# Reading a minibinder interface on 3-dehydroquinate dehydratase

The target is 3-dehydroquinate dehydratase from Dehalococcoides mccartyi: MKNPPVCCVITRLPEAESLKKSEGAAFYELRLDLLGESWREAAAMLDKPFMATCRRSAEGGSFSGSEEERIGLLEKAAAAGAFMLDIEYSTPHLGEVLKRLRTQSKCLVSHHNFADTPSAGDLKTLVKDMLNYPADIYKVITTATSINDNIKLLNLIKEIPDKKIVAFAMGNLGILSRILCPLAGSPFTYASLNDSNQSASGQMTLAQMIEIYRSVNYENHT

The starting design is an 89-residue minibinder: SNPAAEKLFSILMSFLDGSISRRQLGADLKAFYEANKDDPEFDDINELVLQSIAVLDEFPGDDAPEASKQELFMLIHKRDVLAYRILLQ

The two are predicted to dock like this:
């Protein structure tokens, strides 16, 4: 059995040496809002599939244009070969946007809570509301304010086994759910390309994730 | 349910949330090892527990060098994966 799939996040035009160290990634995420005009060059450097995200500034991203420009950029990424697009649940006219984008690529519907992790009941209600929109994957990201918040996200995944749900908590206290969510049933987890990100955000590098999974003899527990 | 796996997961979560110190983690892991060292289900876990004990015996205080903190971090999360897998069964 292979290690859990890890999506490697690309936020800046990568160096060739850094990409050589990304051999363990299952695929990439291109942050179009962070890459800006360099995103096509970054895409051309990749030897594995990629998905595209153009994160709204209201949800922690750097995109500053109109919604029509943002959605148009995602369409350009699909035309350039992005196999999946990340679309925020808060997107105005989400139903129509998804109808438009799903003809061009797979779609992941995402929701981010930067303040805390709601109760288990509220999390389940959020997912039920998100499920009213047809998508290939549903992504629920919260912020850990206690270690037990990780368990809430892991249980959310387990309680909805019929759907593909990626869920974990941001922050240093959320690292546990980021590592364990594939074992609970998430189709993949996320990691940064290299150690340029600080542990203060709770982000793990790809190398750290691969080392953790490889060293626990994952293949012997199918 | 596996009470030993639940106990280990609880110890690790208490350390990760700051409820127990490095010194207390070392004591708790030694107790865990002594209680479970003859159980084959825990062979892979116990190997990682012994490595953590060695790290903690060398630098038992919370003022440990960053290299020791990083080594322990990786050992903890490797055990988190193994313990969680048992609890999922």
């Amino acid at each position: 059995m292979k290690n859990p799939p890890v999506c490697c996040v690309i936020t800046r035009l990568p160096e060739a040496e850094s990409l050589k160290k990304s051999e363990g990634a299952a695929f990439y995420e291109l942050r179009l809002d962070l890459l800006g005009e360099s995103w096509r060059e970054a895409a051309a450097m990749l030897d594995k599939p990629f998905m595209a995200t153009c994160r709204r500034s209201a949800e922690g991203g750097s995109f500053s244009g109109s919604e029509e420009e943002r959605i148009g950029l995602l369409e350009k990424a699909a035309a350039a070969g992005a196999f999946m697009l990340d679309i925020e649940y808060s997107t105005p006219h989400l139903g129509e946007v998804l109808k438009r984008l799903r003809t061009q690529s797979k779609c992941l519907v995402s929701h981010h809570n930067f303040a805390d992790t709601p109760s288990a009941g509220d999390l389940k209600t959020l997912v039920k509301d998100m499920l009213n929109y047809p998508a290939d994957i549903y992504k629920v990201i919260t912020t850990a304010t206690s270690i037990n918040d990780n368990i809430k996200l892991l249980n959310l995944i387990k309680e909805i086994p019929d759907k593909k749900i990626v869920a974990f908590a941001m922050g240093n206290l959320g690292i546990l759910s980021r590592i364990l969510c594939p074992l609970a049933g998430s189709p993949f987890t996320y990691a940064s390309l290299n150690d340029s990100n600080q542990s203060a955000s709770g982000q793990m590098t790809l190398a750290q994730m691969i080392e953790i999974y490889r060293s626990v003899n994952y293949e012997n527990h199918t | 349910s596996n009470p030993a796996a639940e106990k280990l997961f609880s110890i690790l979560m208490s350390f990760l949330d700051g409820s127990i110190s490095r010194r207390q983690l070392g004591a708790d892991l030694k107790a865990f090892y002594e209680a479970n060292k003859d159980d084959p289900e825990f062979d892979d876990i116990n190997e990682l527990v012994l490595q953590s004990i060695a790290v903690l015996d060398e630098f038992p205080g919370d003022d440990a060098p960053e290299a020791s903190k990083q080594e322990l971090f990786m050992l903890i999360h490797k055990r988190d994966v193994l313990a969680y897998r048992i609890l999922l069964q």

The site is mostly helical, with hydrophobic target residues such as I151, L176, I179, L180, I212 and V216 alongside the charged K158 and E211. The binder meets it with helices 1 and 4. All structures and binding effects here are computed, and none has been measured.

Each mutant is made from and compared with the parent, the best design so far. Mutated positions always belong to the binder.

## 1. Positions 10 and 47

What comes of changing S to N at position 10 and E to K at position 47, when neither residue has lasting contact with the target?

The pair is predicted to improve binding, and this mutant becomes the parent. Neither new side chain engages the target, so contacts do not explain the gain.

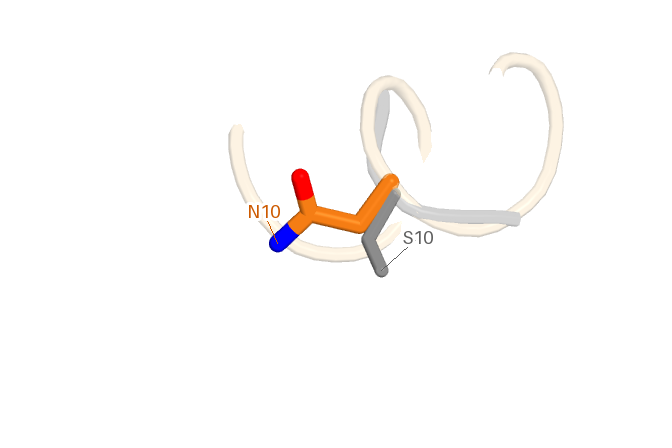
S to N at position 10, with no target residue near enough to draw; close-ups show old side chains gray, new ones orange and target residues blue. The close-ups each come from a single predicted structure, whose polar contacts are dashed; the text goes by what most predictions agree on, which may be fewer bonds.

## 2. Positions 13, 44, 81 and 82

Binder M13 lies against target I147, I151 and L176, V81 against L180 and V216, and L82 against V216; D44 has no partner. How does a mutant fare with M to Y at position 13, D to N at 44, V to F at 81 and L to Q at 82?

It is predicted to be severely damaging, and no reliable binding arrangement emerges. Crowding by the rings or lost hydrophobic contact at 82 could each be responsible.

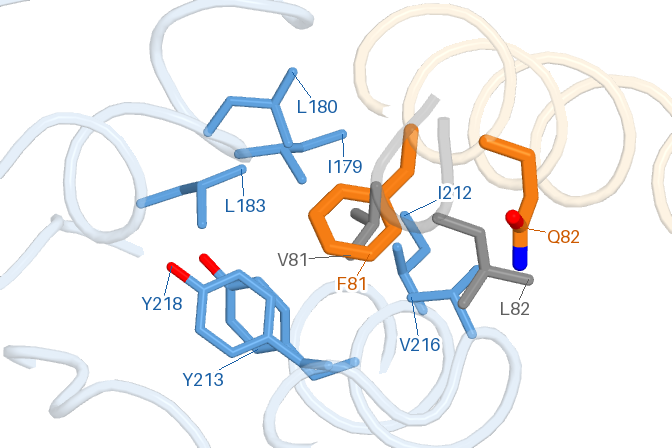
V to F at position 81 and L to Q at 82, near target L180, L183 and V216.

## 3. Positions 59, 76, 77 and 83

Binder H77 rests on target I175, I179 and I212, while F59, I76 and A83 make no steady contact. What follows from F to D at position 59, I to T at 76, H to Y at 77 and A to T at 83?

The set is predicted to be advantageous and is carried forward. Y77 keeps the histidine's partners, binder R85 reaches target H221, and binder F9 and F73 lose contacts. A larger ring may suit this hydrophobic patch, but no single mutation can take the credit.

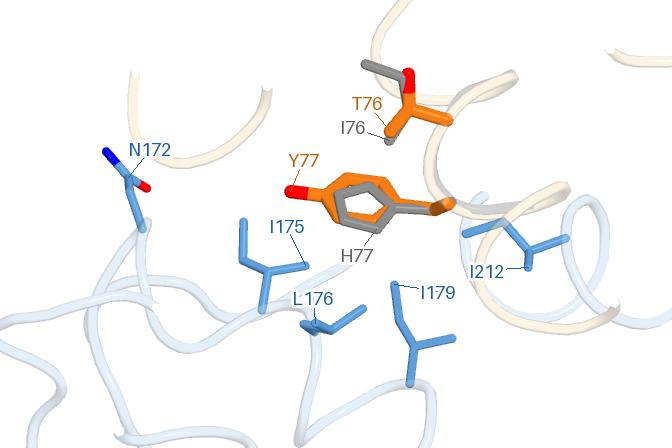
H to Y at position 77 and I to T at 76, with target I175, I179 and I212.

## 4. Position 80

Binder D80, in helix 4, sits against target L176. What does D to S at position 80 do?

Binding is predicted to improve, making this the new parent. S80 only grazes L176, I179 and L180, but binder F9, L12 and Y77 now reach L176, while R85 leaves H221. Removing a charge from hydrophobic surroundings probably lets these neighbors close in.

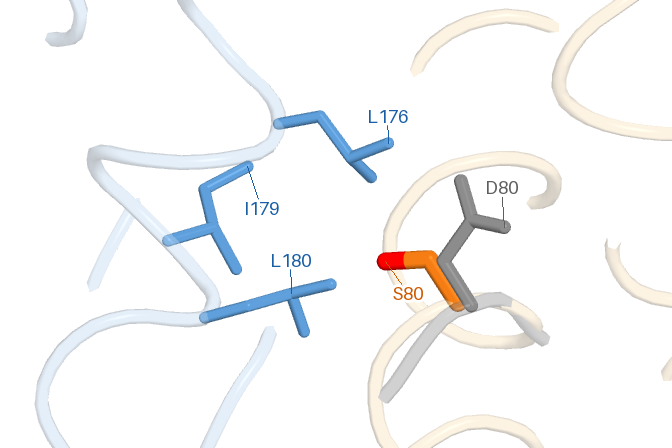
D to S at position 80, with target L176, I179 and L180.

## 5. Position 70

Binder Q70 brushes target Q198 and Q208. Does Q to N at position 70 matter?

The mutation is predicted to be tolerated, without gain, so the parent stays. The shorter amide loses those light contacts, which apparently contribute little.

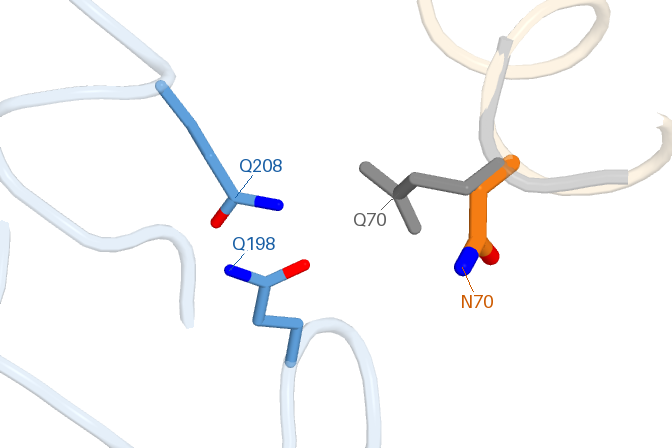
Q to N at position 70, with target Q198 and Q208.

## 6. Position 78

Binder K78 lies along target E211, I212, S215 and V216, forming a salt bridge with E211. What is the effect of K to Y at position 78?

It is predicted to impair binding greatly, and the mutant cannot be placed reliably. Tyrosine lacks both the positive charge and the flexibility that probably fit lysine to this spot.

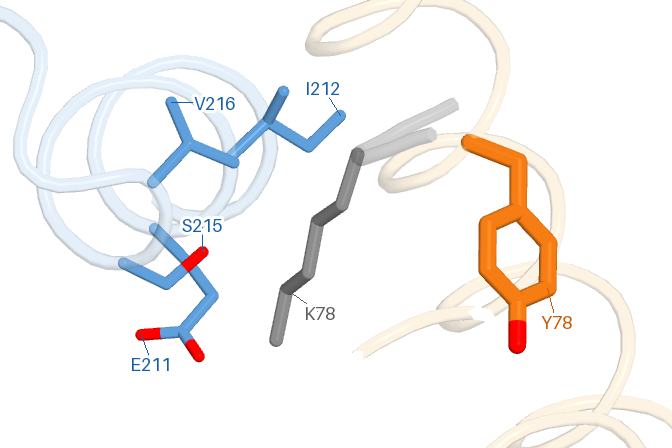
K to Y at position 78, overlaid on the parent's pose, with target E211, I212, S215 and V216.

## 7. Positions 70 and 80

Binder Q70 lightly touches target Q198 and Q208, and S80 skims L176, I179 and L180. What happens with Q to F at position 70 and S to Y at 80?

The prediction is severe damage, with no dependable pose. Tyrosine may overfill the space around L176, although F70 could also contribute.

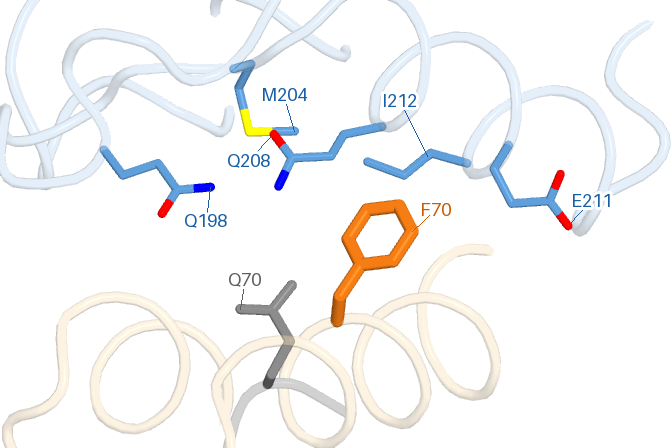
Q to F at position 70, near target Q198, M204 and Q208.

## 8. Positions 73 and 78

Binder F73 contacts target I175 and M204, while K78 pairs with E211. How do F to Y at position 73 and K to H at 78 turn out?

Together they are predicted to impair binding sharply, leaving the complex uncertain. Histidine is short and mostly uncharged, so losing the salt bridge is a likely cause, though Y73 is not tested alone.

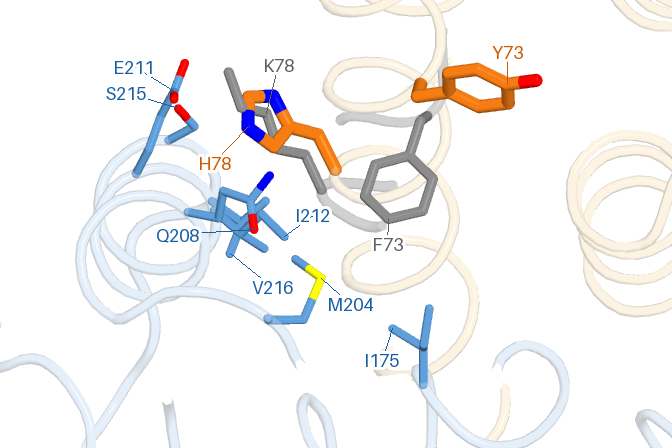
K to H at position 78 and F to Y at 73, with target I175, M204, E211 and I212.

## 9. Position 84

Binder Y84 nestles against target L154, L180, L183 and A184. What does Y to N at position 84 bring?

This mutation is predicted to be highly damaging, and no convincing complex forms. A short amide presumably cannot fill the space that tyrosine occupies.

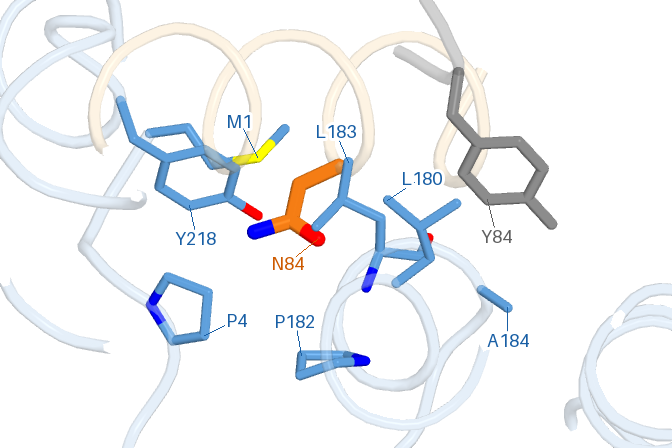
Y to N at position 84, overlaid on the parent's pose, near target L180, L183 and A184.

## 10. Position 84

With the parent's Y84 against the same leucines and A184, what about Y to F at position 84, which removes only the hydroxyl?

This too is predicted to impair binding greatly. F84 keeps L154, L180 and L183 but loses A184, and binder L16 replaces F9 on target L176. The hydroxyl-bearing tip seems important, though these modest shifts do not explain so large a drop.

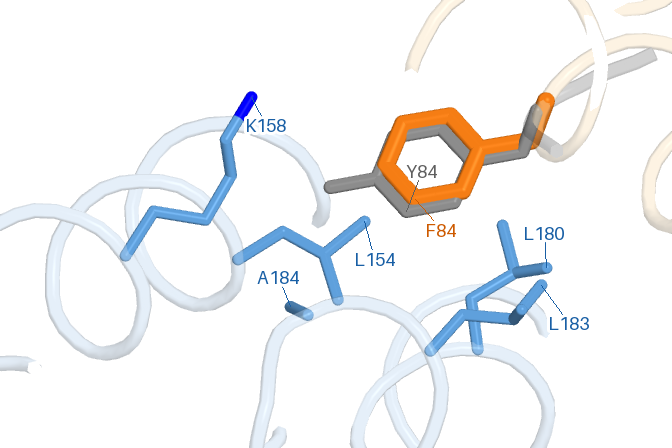
Y to F at position 84, with target L154, L180, L183 and A184.

## 11. Positions 42 and 77

Binder Y77 covers target I175, L176, I179 and I212, while F42, in a loop, has no target partner. Where do F to N at position 42 and Y to L at 77 lead?

They are predicted to be strongly damaging. L77 retains only I175 and I179. Binder F9 and L12 leave L176 and M74 leaves Q208, although L16 gains L176 and K78 hydrogen-bonds to S215. Leucine may be too small to span the patch, or N42 may disturb the fold.

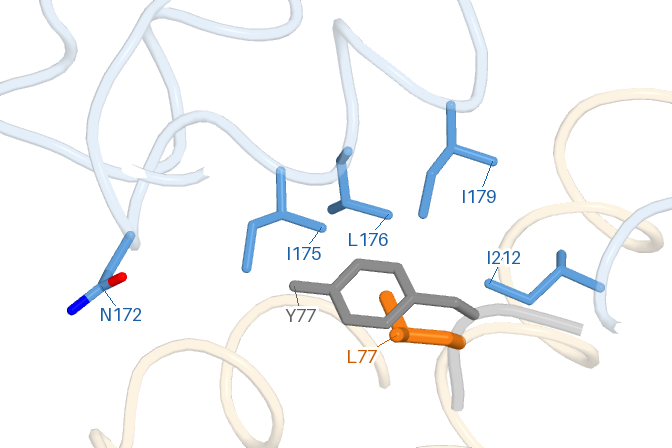
Y to L at position 77, with target I175, L176, I179 and I212.

## 12. Position 9

Binder F9, in helix 1, presses on target I151, L176 and L180. How does Y compare, in the mutation F to Y at position 9?

It is predicted to impair binding. Y9 holds only I151, and binder L12 also loses L176. The added hydroxyl probably fits poorly among these nonpolar side chains.

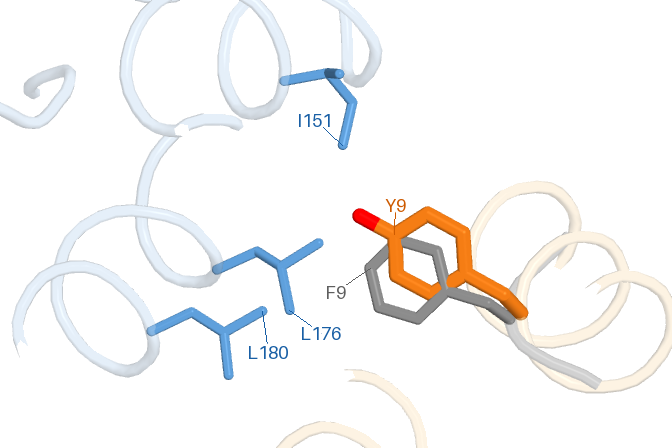
F to Y at position 9, with target I151, L176 and L180.

## 13. Positions 70 and 74

Binder M74 meets target Q208, E211 and I212, and Q70 grazes Q198 and Q208. What results from Q to R at position 70 and M to F at 74?

Both together are predicted to be tolerated, and the parent stands. F74 keeps methionine's partners and R70 finds none; binder K78 gains a hydrogen bond to S215 while V81 loses L183. Position 74 appears to have room for a ring.

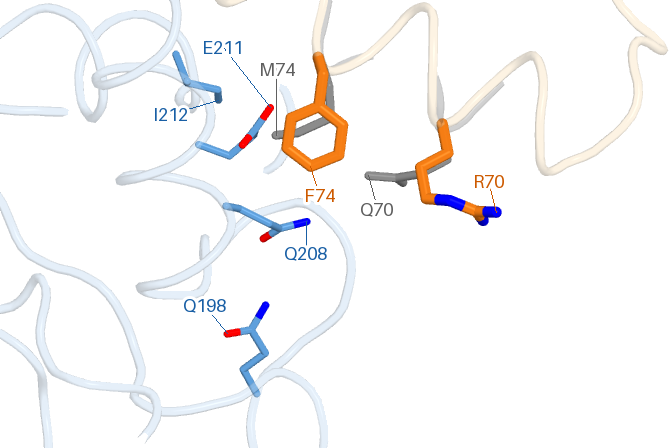
M to F at position 74 and Q to R at 70, with target Q198, Q208, E211 and I212.

## 14. Positions 44, 77, 78 and 88

Binder Y77 covers the patch around target I179, K78 pairs with E211, L88 touches K158 and L183, and D44 has no partner. What about D to E at position 44, Y to H at 77, K to D at 78 and L to N at 88?

A large loss of binding is predicted, with no trustworthy pose. D78 may repel E211, but the other mutations could share the blame.

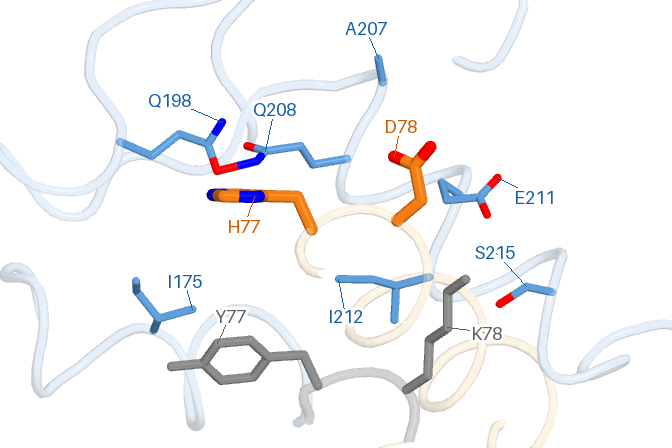
Y to H at position 77 and K to D at 78, overlaid on the parent's pose, near target I175, E211 and I212.

## 15. Position 74

Binder M74 rests against target Q208, E211 and I212. What does M to Y at position 74 change?

Predicted binding is essentially unchanged, so the parent remains. Y74 has the same partners, while binder F9 slips off L176. This partly polar surface seems to accommodate a hydroxyl.

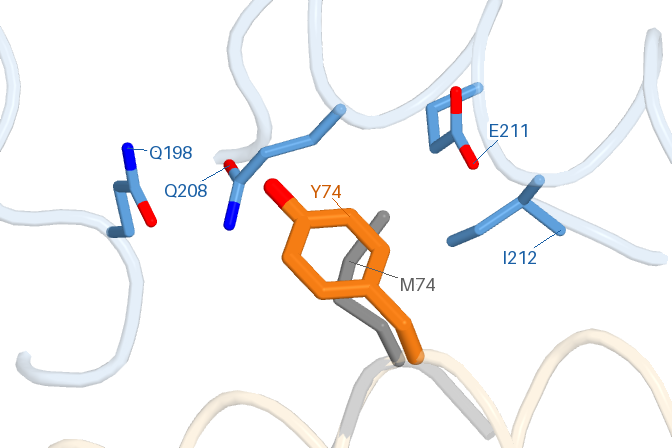
M to Y at position 74, with target Q208, E211 and I212.

## 16. Positions 12, 13, 73 and 85

Binder L12 touches target L176, M13 touches I147, I151 and L176, F73 touches I175 and M204, and R85 brushes L183 and V216. What follows from L to A at position 12, M to F at 13, F to M at 73 and R to A at 85?

The combination is predicted to be tolerated but does not displace the parent. F13 keeps methionine's contacts, A12 and M73 make none that last, A85 grazes L183, and binder L16 takes over from F9 on L176. The lost contacts may be dispensable, or offset by the other changes.

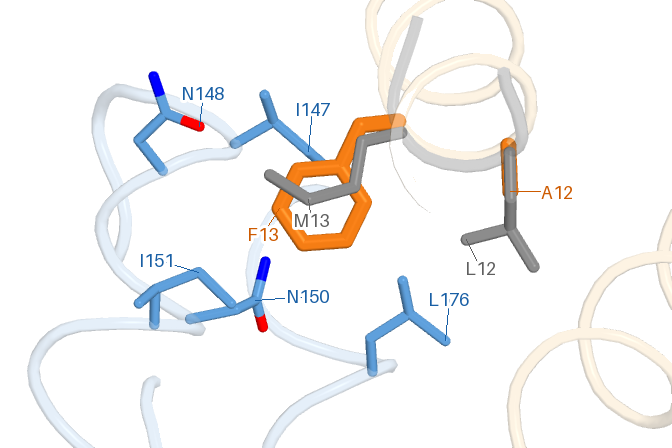
M to F at position 13 and L to A at 12, with target I147, I151 and L176.

## 17. Position 77

Binder Y77 spans target I175, L176, I179 and I212. What is the consequence of Y to G at position 77?

It is predicted to be severely damaging, and the binder finds no settled position. Glycine likely leaves the patch uncovered and may also weaken helix 4.

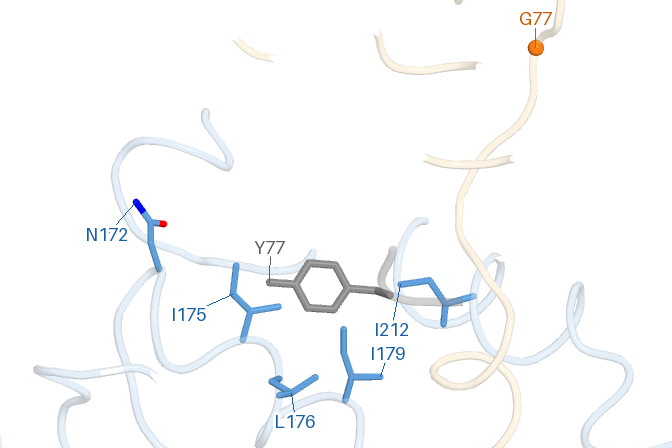
Y to G at position 77, overlaid on the parent's pose, with target I175, L176, I179 and I212.

## 18. Positions 48 and 78

Binder L48, in helix 3, just reaches target V216, while K78 lies beside it and pairs with E211. How do L to T at position 48 and K to I at 78 fare?

They are predicted to impair binding heavily, with no credible pose. Isoleucine is hydrophobic but cannot form the salt bridge, a plausible cause, though T48 may matter too.

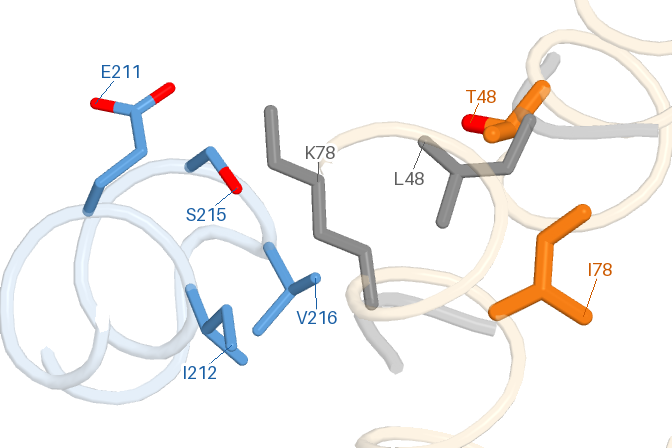
K to I at position 78 and L to T at 48, overlaid on the parent's pose, with target E211, I212, S215 and V216.

## What the target wants

The best design is mutant 4, which carries the mutations of mutants 1 and 3 plus serine at position 80: SNPAAEKLFNILMSFLDGSISRRQLGADLKAFYEANKDDPEFDDINKLVLQSIAVLDEDPGDDAPEASKQELFMLTYKRSVLTYRILLQ

Its interface is modelled with confidence, and it is predicted to bind far better than the starting design.

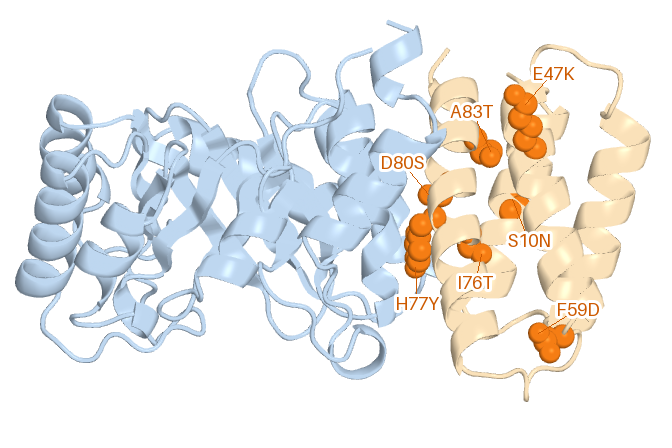
The final complex, with the target pale blue, the binder pale orange and side chains that differ from the start as orange spheres.

The predictions favor a broad aromatic, tyrosine, at binder position 77 over target I175, L176, I179 and I212, and lysine at 78 to pair with E211. Position 84 wants tyrosine, hydroxyl included, against L154, L180, L183 and A184, whereas position 9 prefers phenylalanine among I151, L176 and L180. A small, uncharged serine at 80 appears to let the binder gather around L176.

There is more predicted freedom at 74, which accepts methionine or an aromatic, at 13, where phenylalanine is tolerated alongside other mutations, and at 70, whose contacts seem minor. The predictions argue against replacing K78 or Y84, stripping the ring from 77, adding a hydroxyl at 9, and placing a negative charge or, less certainly, a bulky ring at 80.